# Fitting a nanobody to a helix, a strand and a loop

How can one binder meet a surface that mixes greasy side chains, charges and backbone groups? Nonpolar atoms favor burial, while polar ones need new partners when they lose water. The site on this DUF3247 domain-containing protein from Xanthomonadaceae posed both problems, with a partly hydrophobic helical face beside an arginine-rich strand and the loop that follows it.

Target sequence: MAQFAERVVTDQAEIERLKAMILVLDEEARVEVELDDGQVLAGAVAIKPTLQVFIDPQGNEGTNGVLRLDDALEPEKPHFIPLASIVRVRRLEPDQPTILRRED

Starting nanobody: QVQLVESGGGLVQAGGSLRLSCAASGSSSRILLMGWYRQAPGKQREVVATSLLDYFTNYADSVKGRFTISRDNDKNTVDLQMNNLKPEDTADYYCRALALDSDGILYEYWGQGTQVTVSS

All structures and all gains or losses in binding were computed, and none was checked by experiment. Residues are numbered sequentially along each chain, without an antibody numbering scheme. Every swap was made in the binder, on the best design so far.

## Step 1: D103E

Binder Asp103, in CDR3, only grazed target Arg90 and Arg91. With glutamate there, the design ranked far lower and was dropped. No reliable bound structure emerged. The swap kept the charge and added just one methylene, and the sparse original contacts did not explain the loss.

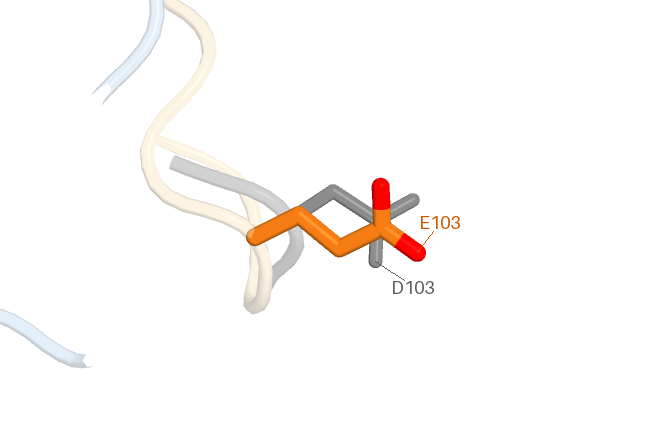
Close-up of D103E, with no target residue near enough to be drawn; in the close-ups, old side chains are gray, new ones orange and target residues blue. Only one of the repeated predictions is pictured each time, with dashes for its possible hydrogen bonds; a bond that most other predictions lack is treated as absent in the text.

## Step 2: D103Q

The same aspartate, at the fringe of target Arg90 and Arg91, became neutral glutamine. This was a much poorer predicted binder, again without a dependable pose. Both replacements were longer than aspartate, so a local effect on the loop's shape was possible. Asp103 stayed.

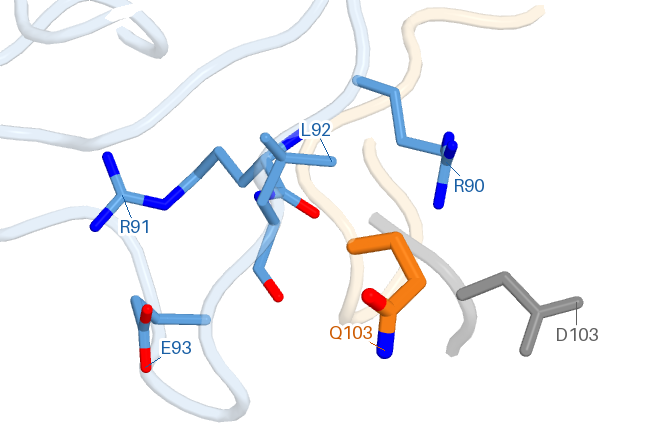
D103Q shown with target Arg90, Arg91, Leu92 and Glu93.

## Step 3: I105V

Ile105 in CDR3 lay against Arg88 and Arg90 of the target strand. Shortening it to valine gave a better predicted binder, which became the best design so far. Valine kept both contacts, although binder Thr50 stopped packing against target Glu16. Both residues are β-branched and suit an extended backbone, and the smaller may have fitted more easily against the arginines' hydrocarbon stems.

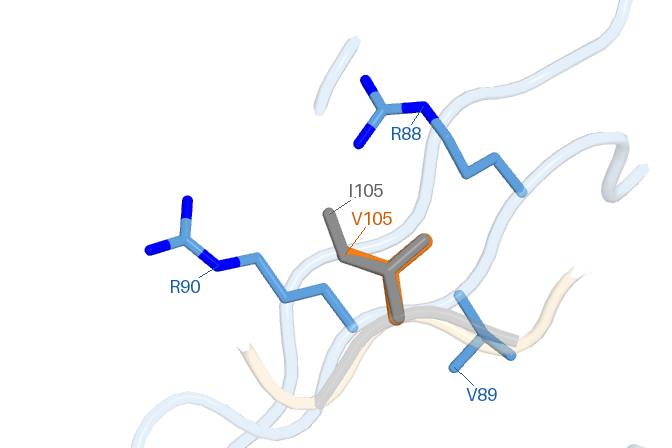
I105V beside target Arg88, Val89 and Arg90.

## Step 4: L33V

Leu33 in CDR1 rested on Glu16 of the target helix. Valine in its place ranked far lower and was rejected. The complex could not be modelled with confidence. Valine is shorter and branches closer to the backbone, so it may have failed to reach the surface that leucine covered.

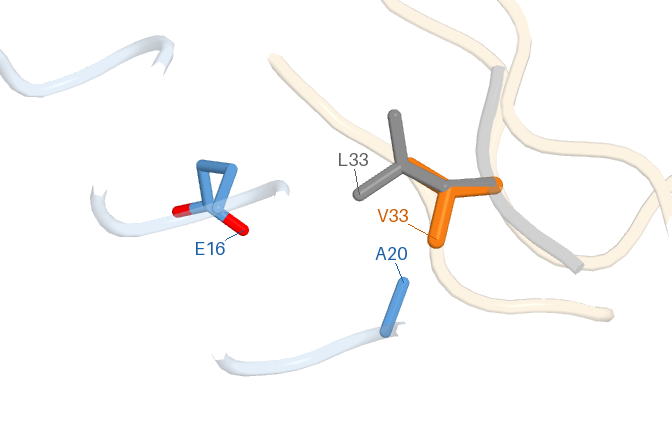
L33V with target Glu16 and Ala20.

## Step 5: G104L

Gly104 in CDR3 made a backbone-to-backbone hydrogen bond with target Arg91. Changing it to leucine produced a much poorer predicted binder, so glycine remained. There was no trustworthy pose to inspect. One possibility was that a branched, wholly nonpolar side chain sat badly beside the polar target loop.

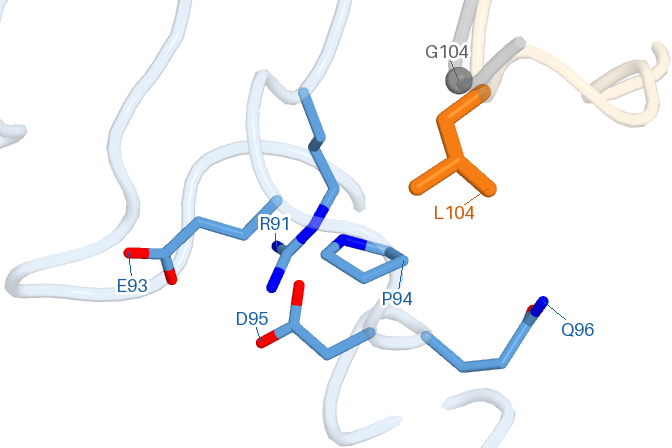
L104 replacing glycine in G104L, near target Arg91, Glu93, Pro94, Asp95 and Gln96.

## Step 6: L106F

Leu106 in CDR3 touched target Ala20, Met21, Val24 and Val89, and its backbone hydrogen-bonded to that of Val89. Phenylalanine ranked about the same and was not adopted. The ring kept the Ala20 and Met21 contacts, and the backbone bond survived, but packing on both valines was lost. Binder Arg30 gained a hydrogen bond to the backbone of target Leu100. This hydrophobic patch apparently accepted a larger residue without rewarding it.

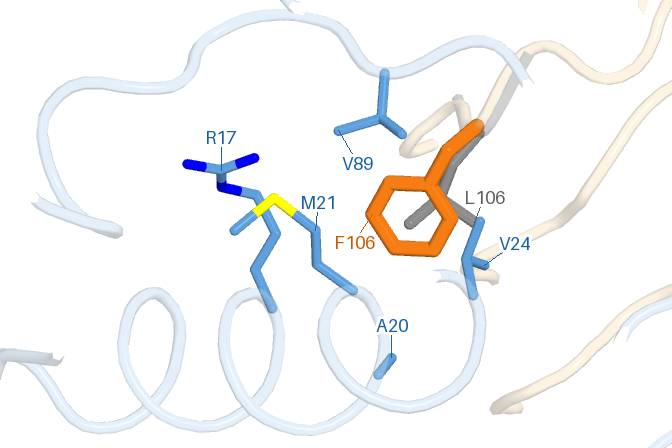
L106F among target Arg17, Ala20, Met21, Val24 and Val89.

## Step 7: R96V + L100W + V105W

Three CDR3 residues changed together. Binder Arg96 had touched target Ala13 and hydrogen-bonded to its backbone, binder Leu100 had met target Val24 and Pro97, and binder Val105 had lain on target Arg88 and Arg90. The combination ranked far lower and was discarded. No convincing complex was predicted. Losing the arginine's hydrogen bond or crowding the interface with either tryptophan could have been responsible, but the effects could not be separated.

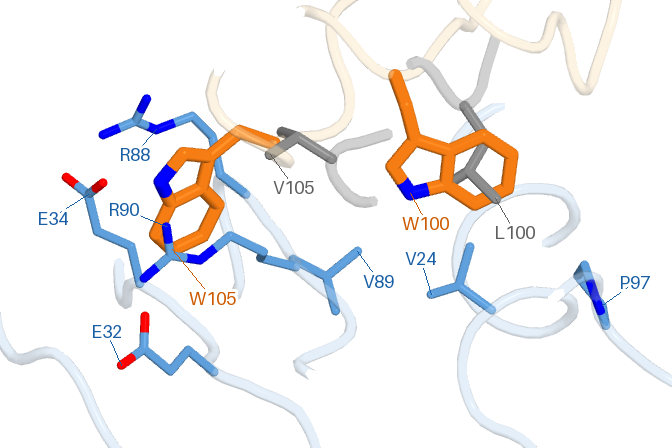
V105W and L100W with target residues including Val24, Arg88, Val89, Arg90 and Pro97.

## Step 8: Y55R

Tyr55 in CDR2 was by now only brushing target Ile99. An arginine there left the ranking essentially unchanged, and tyrosine was retained. Arginine made the same marginal contact, suggesting that neither the ring nor a positive charge contributed much at this edge.

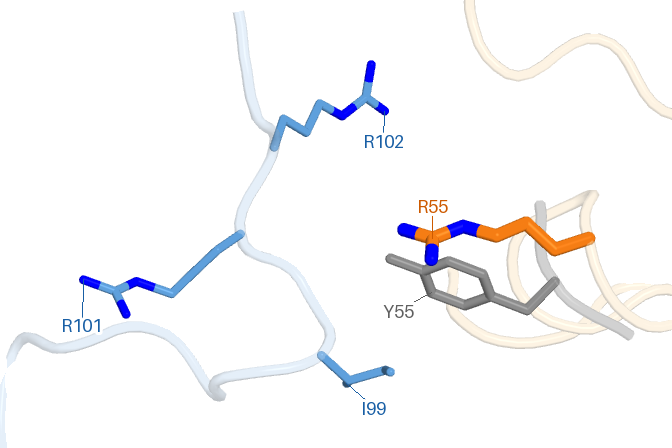
Y55R near target Ile99, Arg101 and Arg102.

## Step 9: G104R

Binder Gly104, linked to target Arg91 through its backbone alone, was replaced with arginine. The result was a better predicted binder and was carried forward.

Arg104 preserved the backbone bond, added hydrogen bonds to the backbones of target Arg91 and Glu93, and packed along Arg91, Glu93 and Pro94. These gains seemingly outweighed the nearby like charge of target Arg90 and the lost contact between binder Leu100 and target Val24. The position evidently had room for a side chain, and arginine's flexible stem and hydrogen-bonding tip probably supplied what leucine could not.

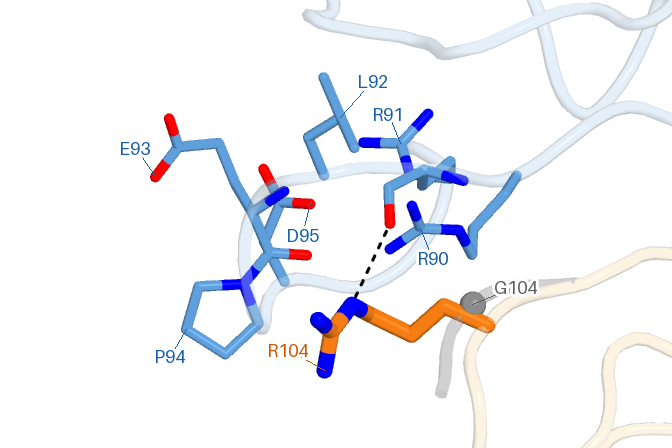
G104R alongside the target stretch from Arg90 to Asp95.

## Step 10: L98I

Leu98 in CDR3 packed against target Arg17 and Ala20. Its isomer isoleucine was neither a better nor a poorer predicted binder, so leucine stayed. Isoleucine held both contacts while others shifted. For example, binder Leu32 gained target Leu23, binder Leu100 traded target Pro97 for Val24, and binder Leu53 lost target Ile99. Either branching pattern seemed able to cover this part of the helix.

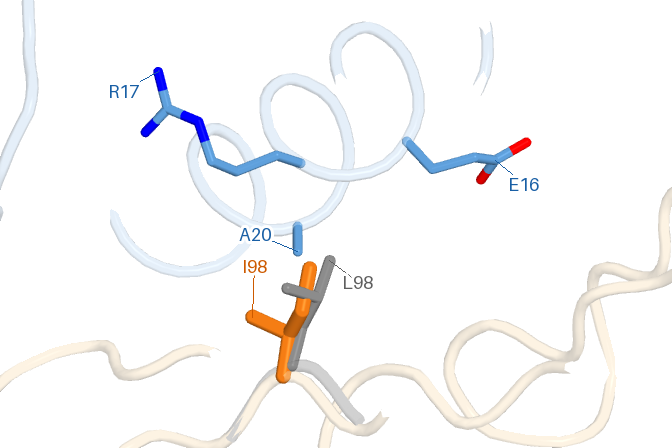
L98I facing target Glu16, Arg17 and Ala20.

## Step 11: L52W

Leu52 in CDR2 sat against target Leu23. The tryptophan variant ranked far lower and was set aside. Its placement on the target was uncertain, but a plausible reading was that the rigid indole was too large for the space beside the helix.

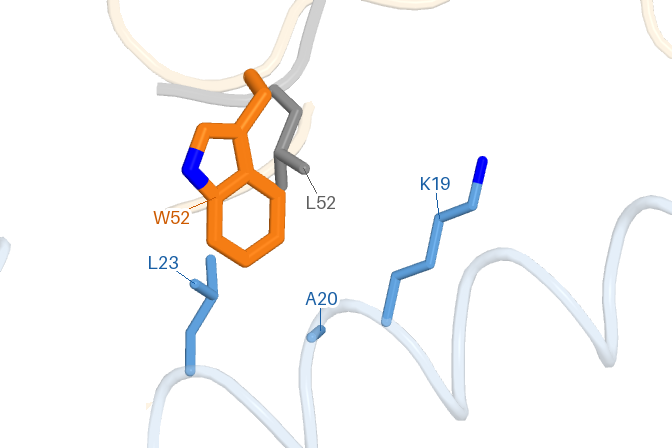
L52W with target Lys19, Ala20 and Leu23.

## Step 12: L33K

Binder Leu33, still resting on target Glu16, became lysine. Predicted binding was far poorer, and leucine was kept. No well-defined pose appeared, although lysine could in principle have paired with the glutamate. Taken with the valine result, this suggested that the position needed leucine's nonpolar shape, for which an opposite charge was no substitute.

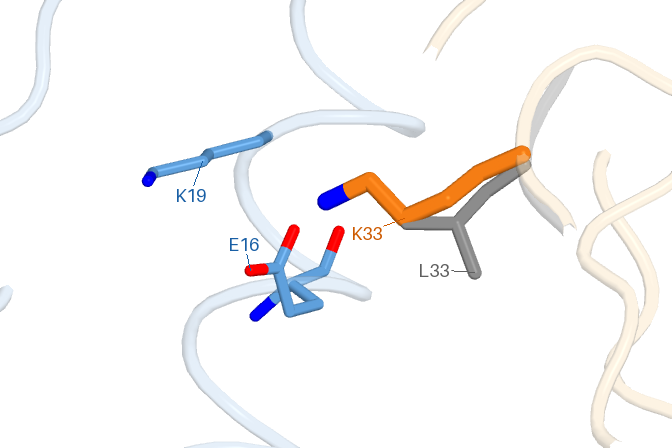
L33K near target Glu16 and Lys19.

## Step 13: L100I

Binder Leu100 touched target Pro97 at this stage. With isoleucine the design ranked lower and was not kept. The new residue met target Val24 instead, and binder Thr50 gained a hydrogen bond to target Glu16. However, binder Arg30 and Leu32 both lost contact with the target's own Leu100. Branching nearer the backbone may have disturbed packing against the target's tail.

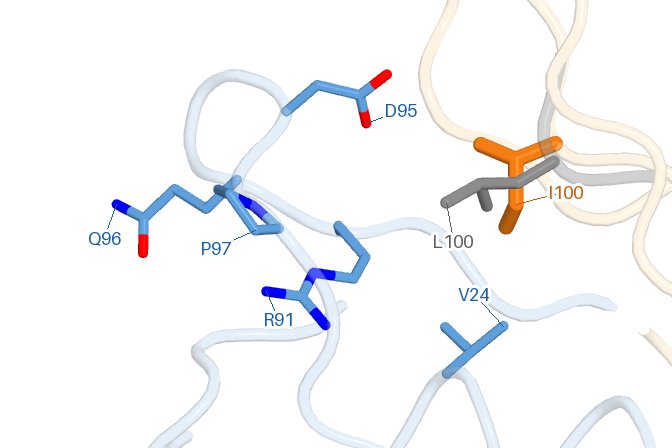
L100I with target Val24, Arg91, Asp95, Gln96 and Pro97.

## Step 14: D103V

Binder Asp103, now just skimming target Arg90, was swapped for valine. This made a much poorer predicted binder, and aspartate stayed. Valine lightly touched target Arg90 and Arg91, and binder Leu100 regained target Val24, so the contacts did not account for the drop. A role in shaping CDR3 remained a possible explanation.

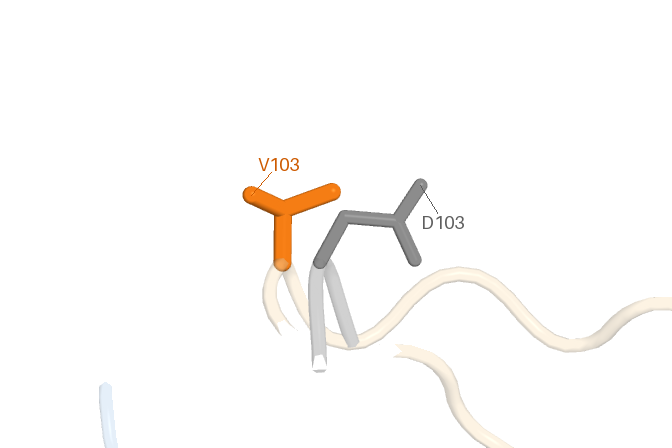
D103V, with no target residue close enough to be drawn.

## Step 15: Y55G

Binder Tyr55, which no longer had any lasting contact with the target, was reduced to glycine. The design ranked higher and became the best so far.

Glycine made no stable contact either, but CDR1 changed partners. Binder Arg30 formed a salt bridge with target Asp95, while also nearing the like charge of Arg91, and binder Leu32 settled on target Leu23. Both left target Leu100, and Arg30 lost a hydrogen bond to target Gln96. The benefit was probably indirect, perhaps from backbone freedom that neither tyrosine nor arginine allowed.

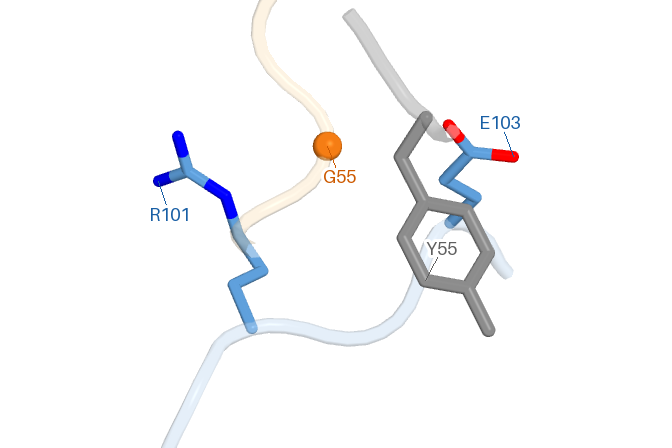
Y55G near target Arg101 and Glu103.

## Step 16: F56G + T57I + D103E

Binder Phe56 and Thr57 in CDR2 had no persistent target contacts, and Asp103 only grazed target Arg90. Swapping all three yielded a better predicted binder, which was kept.

Gly56 and Ile57 also made no lasting contacts, while Glu103 lightly touched target Arg90 and Arg91. Binder Arg104 gained a hydrogen bond to the backbone of target Glu93, a bond also seen in step 9. No single swap could be credited. D103E alone had ranked far lower in step 1, so its effect apparently depended on the surrounding sequence.

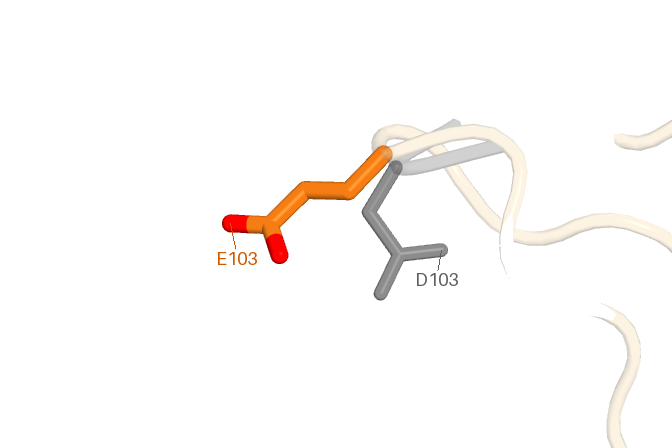
The D103E swap of this step, with no target residue within drawing range.

## The resulting design

The best design overall came from step 16 and carried Y55G + F56G + T57I + D103E + G104R + I105V. It was a far better predicted binder than the starting nanobody, with a confidently modelled interface.

Final sequence: QVQLVESGGGLVQAGGSLRLSCAASGSSSRILLMGWYRQAPGKQREVVATSLLDGGINYADSVKGRFTISRDNDKNTVDLQMNNLKPEDTADYYCRALALDSERVLYEYWGQGTQVTVSS

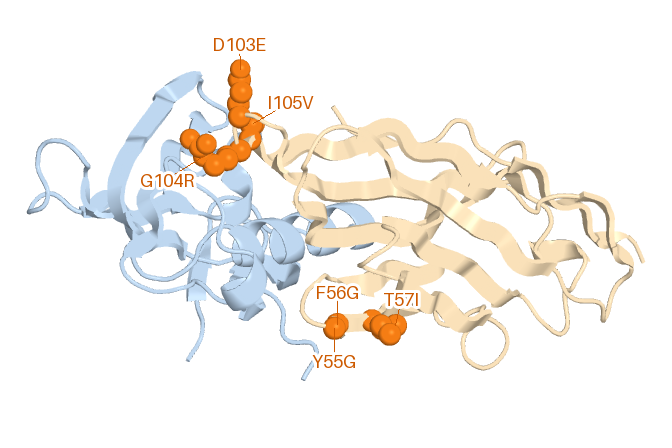
The whole final complex, with the target pale blue, the binder pale orange and side chains that differ from the start as orange spheres.

## What this target wants from a binder

Along the target strand, the predictions favored backbone hydrogen bonds from binder residues 104 and 106 to target Arg91 and Val89. Arginine at binder position 104 added contacts with the target loop, valine at 105 suited target Arg88 and Arg90, and leucine at 106 covered target Met21, Val24 and Val89, with phenylalanine tolerated.

On the helix, they favored medium-sized aliphatic residues: binder Leu33 on target Glu16, Leu52 on target Lys19 and Leu23, leucine or isoleucine at 98 on target Arg17 and Ala20, and Leu100 on target Val24. The final model also paired binder Thr50 and Asn58 with target Glu16, binder Arg96 with the backbone of target Ala13, and binder Arg30 with target Asp95, though none of these polar contacts was tested alone. Away from direct contact, glycine was preferred at binder position 55.

The predictions argued against valine or lysine at binder position 33, tryptophan at 52, isoleucine at 100 and leucine at 104. Binder position 103 called for care despite its slight contacts: every lone replacement of aspartate ranked far lower, and glutamate was accepted only alongside other changes.